# Fitting a helical minibinder to globin CTT-IIIA

This site on globin CTT-IIIA, from Chironomini midges, mixes oily leucines and phenylalanines with polar and charged side chains. A binder has to cover the greasy surface without crowding it or stranding polar groups away from water.

Target sequence: VATPAMPSMTDAQVAAVKGDWEKIKGSGVEILYFFLNKFPGNFPMFKKLGNDLAAAKGTAEFKDQADKIIAFLQGVIEKLGSDMGGAKALLNQLGTSHKAMGITKDQFDQFRQALTELLGNLGFGGNIGAWNATVDLMFHVIFNALDGTPV

Starting minibinder, 67 residues: NEEEEEEEEEDRKFDEYMKEYMKKIDAAEDDDDGGGSEAEILKKVASFMEFMRPLIRYNNIQRKRQQ

Computed backbone of the complex, before any changes:
Amino acid sequence: VATPAMPSMTDAQVAAVKGDWEKIKGSGVEILYFFLNKFPGNFPMFKKLGNDLAAAKGTAEFKDQADKIIAFLQGVIEKLGSDMGGAKALLNQLGTSHKAMGITKDQFDQFRQALTELLGNLGFGGNIGAWNATVDLMFHVIFNALDGTPV
Amino acid sequence: NEEEEEEEEEDRKFDEYMKEYMKKIDAAEDDDDGGGSEAEILKKVASFMEFMRPLIRYNNIQRKRQQ
């Protein structure tokens, strides 16, 4: 049985995403805030952030969590086009590690929804096709690794 | 209480996994001077796993309660 193929992206899609990423990579706190605000059932799980999301947003602890998200996304996006093997390795490792810890696709899907909506809200909708290709690539690889059939 | 004990157990399991994971990072740094790319991949994943820890803990507790 053949393993699933990794989705492809055009050079134009890669360039568009990298250009937009340079503009939003400093906004990790806003990304995390948007996620926890959109899916508020997740905030109580982050007990070290306290019980008031608006107050948490300004804290060093919140920024520390947001930085983890940005670091991972940066790692994937910097490899798009130029090192697709490295992007694949990063995404496979993420999915494999989360499978080992019992995480499900649903929580990754919530994050996907929040990210996509935020990009539109911030005015990056002009490249939404390129961002959808990126998100589809990332979650195709992650979800296959979660299923035990890494790409 | 029971909830607090369940959360502590899940954090202990997570810490145990991460302890073994960190050994992989240490090995990658020692063996791969020139690249470090394997170590960088493992570090970025480890960092993201720490972000996901609360969600992983919650999911595992809910799964156990369904059994």

The binder's second helix supplies most of the starting interface. Each step makes changes to the best design so far, called the reference, and is compared with it. All structures and outcomes here are computed, not measured.

## Step 1: K44A/F48M

Would one anticipate weaker binding with K44A/F48M?

Prediction: No, better binding is anticipated, and this becomes the reference.

On the second helix, Ala44 keeps lysine's contact with target Leu90 but leaves Gly75. Met48 keeps phenylalanine's contacts with target Phe72 and Leu94, giving up Ile69 and His98. Binder Val45 now also reaches target Leu90. Less bulk may let the helix settle, though neither change can be credited alone.

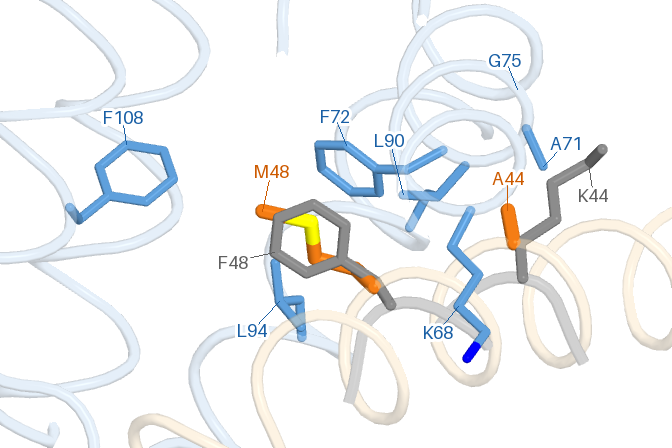
K44A/F48M, with old side chains gray, new ones orange, and target residues including Phe72, Leu90 and Leu94 blue. Each close-up shows one of several predicted models, with close polar atoms joined by dashes; some don't hold up in repeat predictions, and the text doesn't count them.

## Step 2: I41L/F51V

Quick question: does I41L/F51V improve binding?

Prediction: No, modelled binding is far worse.

Binder Phe51 spans target Leu32, Phe46, Lys68 and Ile69, while valine reaches only the last two, probably leaving a hydrophobic gap. Earlier in the helix, Leu41 trades target Lys79 and Gly86 for Gln93, which may also contribute.

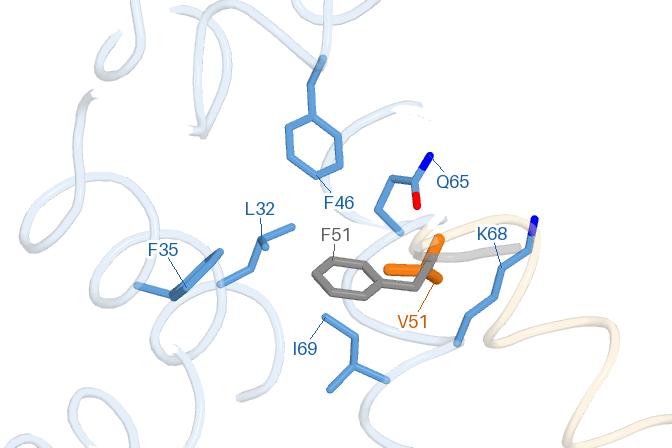
F51V beside target Leu32, Phe46, Lys68 and Ile69.

## Step 3: I41L/M49N

Does binding survive I41L/M49N intact?

Prediction: No, it is predicted to weaken sharply.

Binder Leu41 repeats its trade. Met49 only grazes target Leu94 and Ser97, whereas Asn49 hydrogen-bonds to Ser97 and His98. Those bonds may not repay the cost of stripping water from an amide, but I41L could also explain the loss.

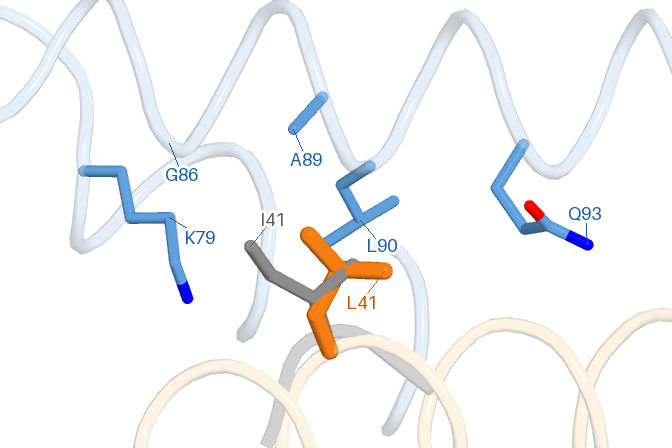
I41L near target Lys79, Ala89, Leu90 and Gln93.

## Step 4: N1S/M49L

Is there any binding penalty from N1S/M49L?

Prediction: None; a bonus is expected, and both changes join the reference.

Binder residue 1 makes no lasting target contact in either form. Leu49 rests against target Leu94, Ser97 and Ala100, where methionine made only glancing contact. A better fit for the branched hydrophobic side chain is the likelier explanation.

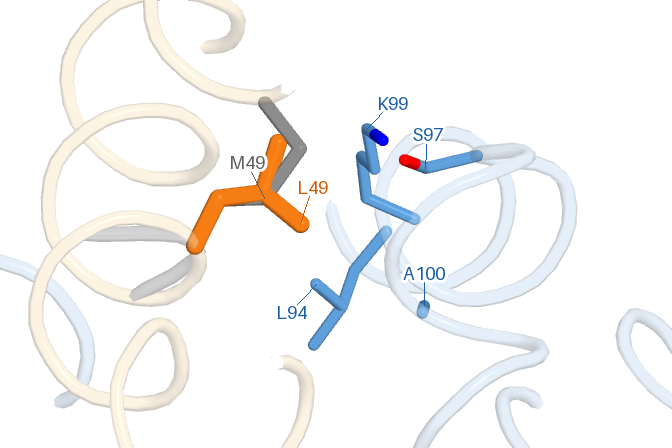
M49L beside target Leu94, Ser97 and Ala100.

## Step 5: A44Y/M48Q

Is the effect of A44Y/M48Q on affinity positive, negative or null?

Prediction: Strongly negative, as computed.

In the reference, Ala44 touches target Leu90, and Met48 meets target Phe72 and Leu94. The variant cannot be placed reliably, so its contacts are unknown. Polar glutamine plausibly suits that oily patch poorly.

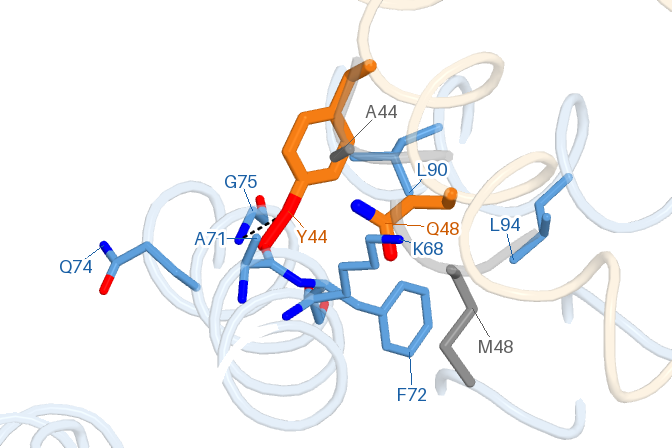
A44Y/M48Q with target Phe72, Gly75, Leu90 and Leu94.

## Step 6: A44Y/Y58H

If we introduce A44Y/Y58H, should we expect improvement?

Prediction: No, expect no meaningful difference. The reference stays.

Tyr44 keeps target Leu90, adds Ala71 and Gly75, and hydrogen-bonds to Glu78. His58 sits against target Met45 as tyrosine does. Since Tyr44 is tolerated here, suspicion for step 5 falls on M48Q.

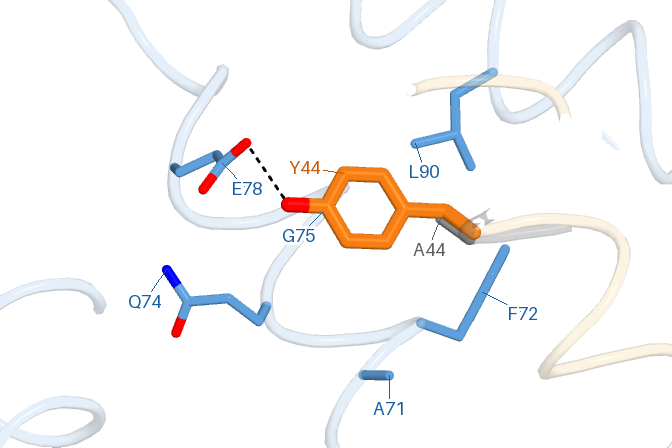
A44Y near target Ala71, Gly75, Glu78 and Leu90.

## Step 7: Y21L/F51H

Would one anticipate Y21L/F51H binding less well than the reference?

Prediction: Yes, much weaker binding is anticipated.

No dependable arrangement emerges for this variant. In the reference, first-helix Tyr21 merely brushes target Gln93, while Phe51 nestles among target Leu32, Phe46 and Ile69. Putting a smaller, polar ring there seems the costlier change.

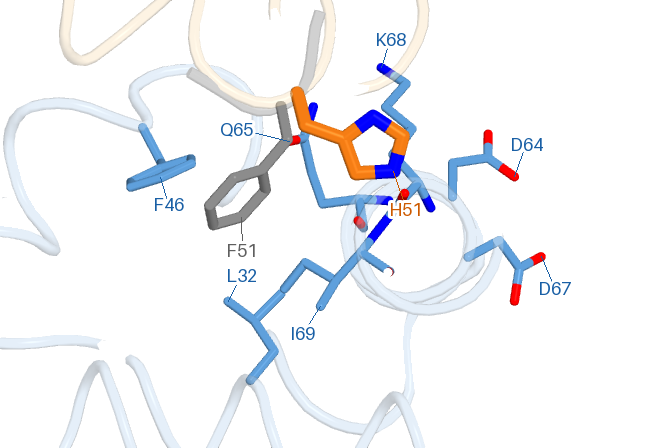
F51H laid onto the reference pose, near target Leu32, Phe46 and Ile69.

## Step 8: Y17F/E40A

Does Y17F/E40A make the binder hold on better?

Prediction: No, predicted binding is worse.

Without its hydroxyl, first-helix residue 17 loses a hydrogen bond to target Ser97 and moves from Lys99 to Met101. Ala40 removes a negative charge near target Glu78, which should ease repulsion. The lost bond may outweigh that relief.

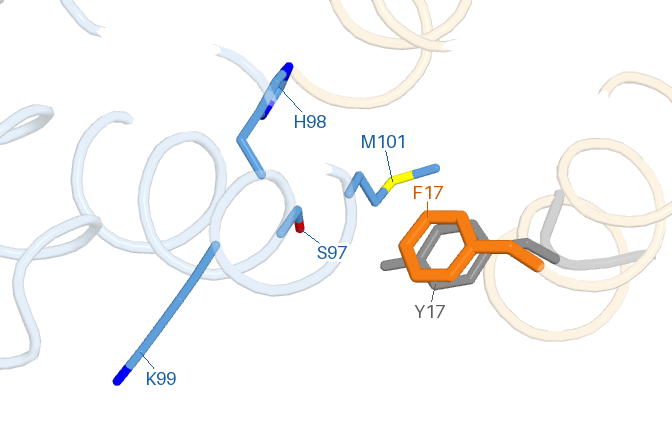
Y17F beside target Ser97, Lys99 and Met101.

## Step 9: S47Y/L55F

Does binding come through S47Y/L55F intact?

Prediction: Yes, it is modelled as about equal, so the reference stays.

Tyr47 adds target Ala71 to serine's Lys68 contact. Phe55 keeps leucine's target partners, Asn42, Met45, Phe46 and Ile103, and adds Phe35 and Gln107. Losses elsewhere, including binder Met52 against target Phe108, may cancel these gains.

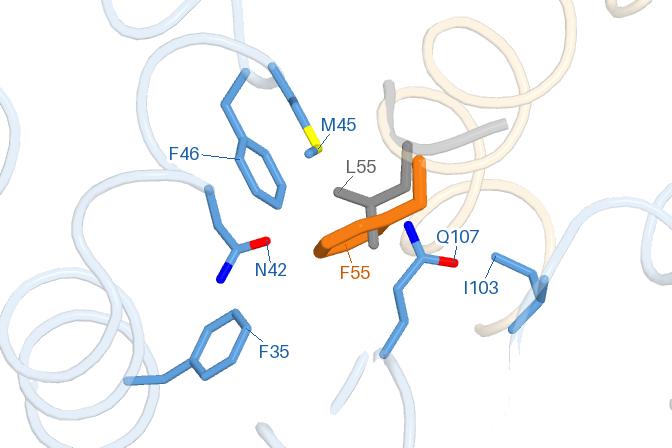
L55F among target Phe35, Met45, Phe46 and Gln107.

## Step 10: A44R/L55F

Any binding penalty from A44R/L55F?

Prediction: None is expected, and no bonus either. Neither change is kept.

Arg44 reaches beyond target Leu90 to form a salt bridge with Glu78 and a hydrogen bond to the Ala71 backbone. Phe55 again adds target Phe35 and Gln107. Immobilizing and dehydrating arginine may cost as much as its bonds return.

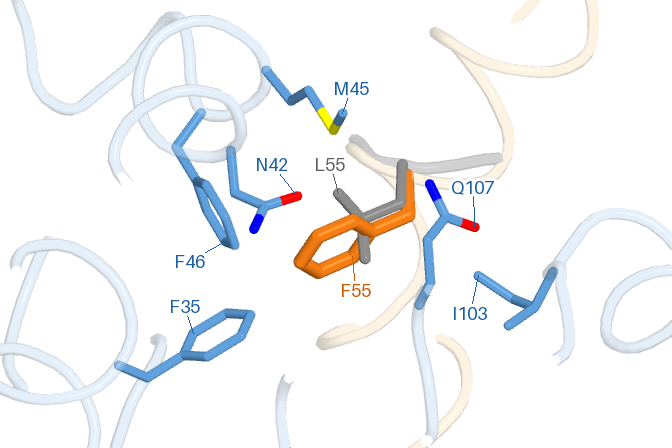
L55F with target Phe35, Asn42, Ile103 and Gln107.

## Step 11: F14Q/A44W

Is the effect of F14Q/A44W positive, negative or null?

Prediction: Negative, with a large drop in computed affinity.

First-helix Phe14 lies against target Lys99, a contact glutamine loses. Trp44 leaves target Leu90 for Phe72, Gly75, Val76 and Val141, and the binder shifts. The lost ring, the bulky indole or both could be responsible.

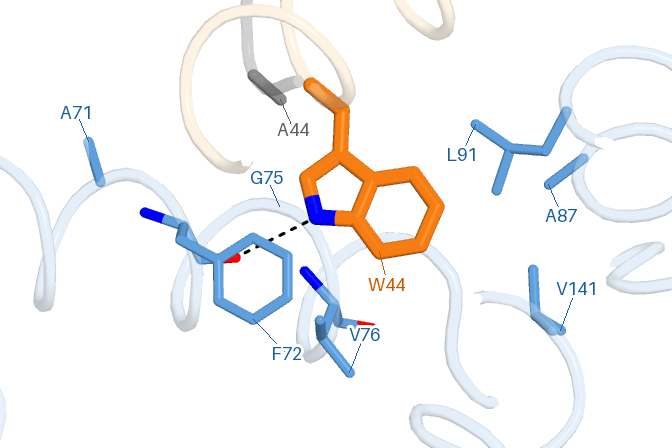
A44W among target Phe72, Gly75, Val76 and Val141.

## Step 12: E38I/A44R

Should we expect E38I/A44R to improve the binder?

Prediction: No, expect much the same binding. The reference stands.

Binder residue 38 has no steady target partner before or after. Arg44 again pairs with target Glu78, but also lies near the like-charged Lys79, which may offset the attraction.

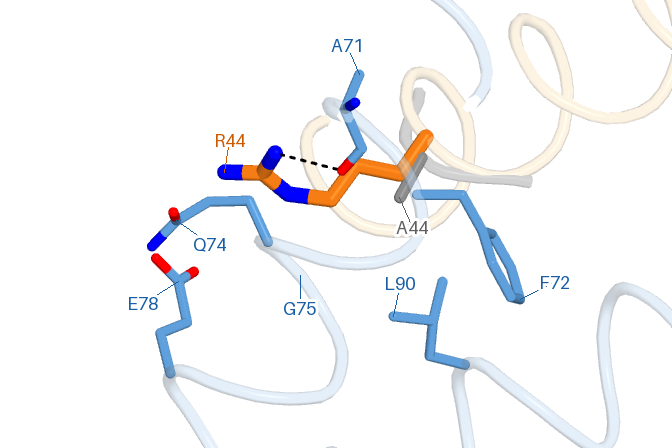
A44R beside target Ala71, Glu78 and Leu90.

## Step 13: F14V/F51Y

Would one anticipate weaker binding from F14V/F51Y?

Prediction: Yes, far weaker binding is anticipated.

Val14 loses the contact with target Lys99. Tyr51 retains all of phenylalanine's partners and adds a backbone hydrogen bond with target Gln65. Its hydroxyl may be awkward in oily surroundings, but losing binder Phe14 could equally explain the result.

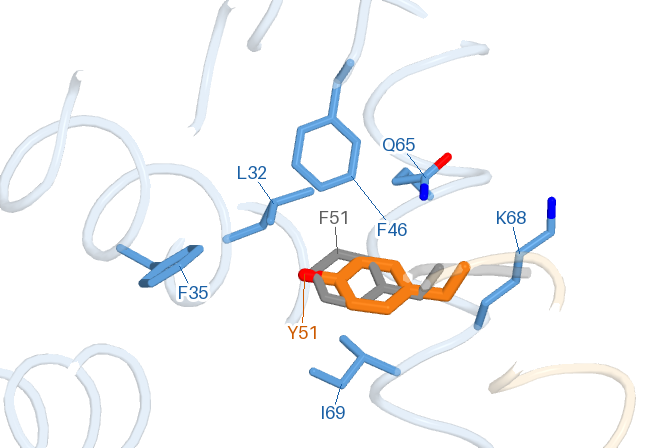
F51Y among target Leu32, Phe46, Gln65 and Ile69.

## Step 14: M48F/L55M

Quick question: does M48F/L55M strengthen binding?

Prediction: No, modelled binding stays about the same, and the reference remains.

Phe48 keeps target Phe72 but exchanges Leu94 for Phe108, Phe111 and Ile142. Met55 gains target Phe35 and Gln107 while losing Ile103. The binder repositions, perhaps making room for the rigid ring.

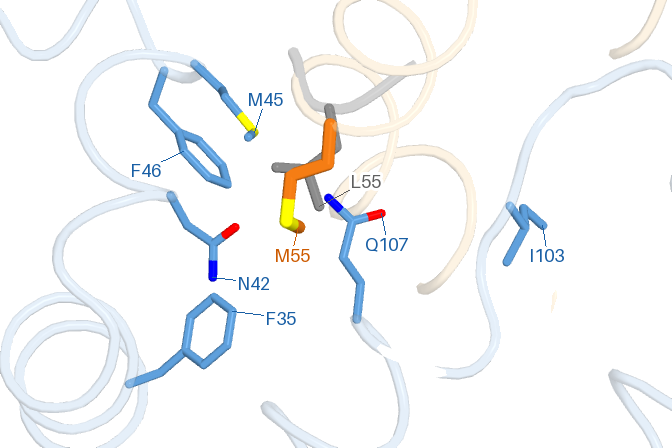
L55M near target Phe35, Met45, Phe46 and Gln107.

## Step 15: M48F/R63K

Does binding survive M48F/R63K intact?

Prediction: No, it is expected to weaken greatly.

Phe48 adds target Phe108 to methionine's partners, and Lys63, like arginine, only skims target Gly102. Binder Leu49 loses target Leu94, while binder Phe14 and Tyr17 slide from target Lys99 to Met101. That slide also occurs in step 14, so the contacts do not clearly explain the different outcomes.

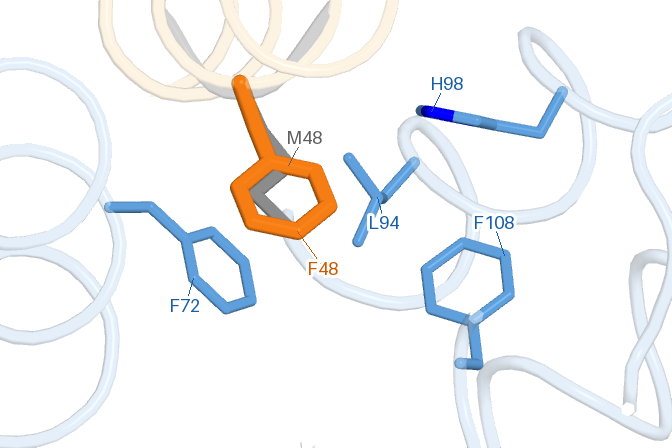
M48F among target Phe72, Leu94, His98 and Phe108.

## Step 16: F14E/P54V

Is there any binding penalty from F14E/P54V?

Prediction: Yes, a large penalty is predicted.

In the reference, Phe14 meets target Lys99, and second-helix Pro54 meets target Met45 and Phe46. The variant has no trustworthy placement. Glutamate removes an aromatic surface and valine may alter the helix's local shape, but their effects cannot be separated.

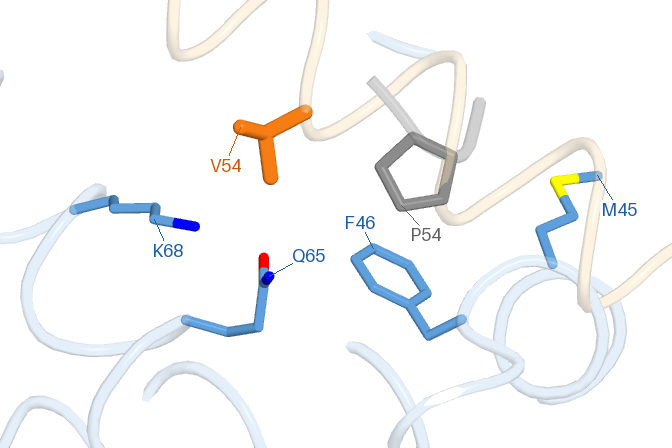
P54V laid onto the reference pose, beside target Met45 and Phe46.

## What this target wants

The best design comes from step 4 and carries N1S/K44A/F48M/M49L. It is predicted to bind far better than the start, with a confidently modelled interface.

Final sequence: SEEEEEEEEEDRKFDEYMKEYMKKIDAAEDDDDGGGSEAEILKAVASMLEFMRPLIRYNNIQRKRQQ

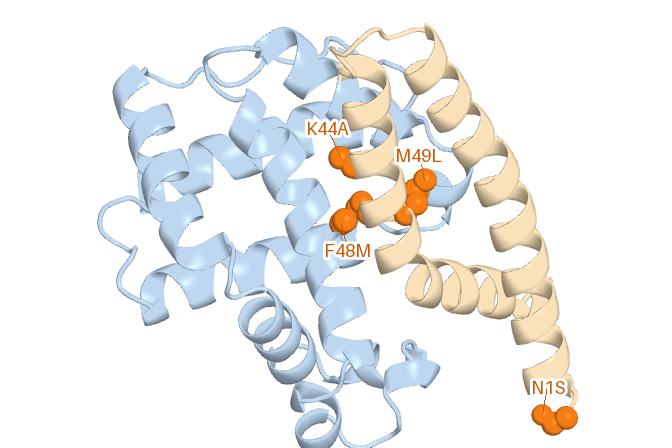
The final complex, with the target pale blue, the binder pale orange and side chains that differ from the start as orange spheres.

The predictions favor a well-fitted hydrophobic face on the binder's second helix. That means flexible Met48 against target Phe72 and Leu94, branched Leu49 against target Leu94 and Ala100, and aromatic Phe51 against target Leu32, Phe46 and Ile69, with isoleucine retained at binder position 41. On the first helix, they favor Phe14 lying against target Lys99 and Tyr17 hydrogen-bonding to target Ser97.

Alanine suffices at binder position 44 and leucine at 55. Variants with tyrosine or arginine at the former, or phenylalanine or methionine at the latter, add contacts without a predicted benefit.

Because the changes come in pairs, individual blame remains an inference. Still, the predictions argue against polar side chains at binder positions 48, 49 and 51, leucine at 41, tryptophan at 44, and any replacement tried for Phe14 or Phe51.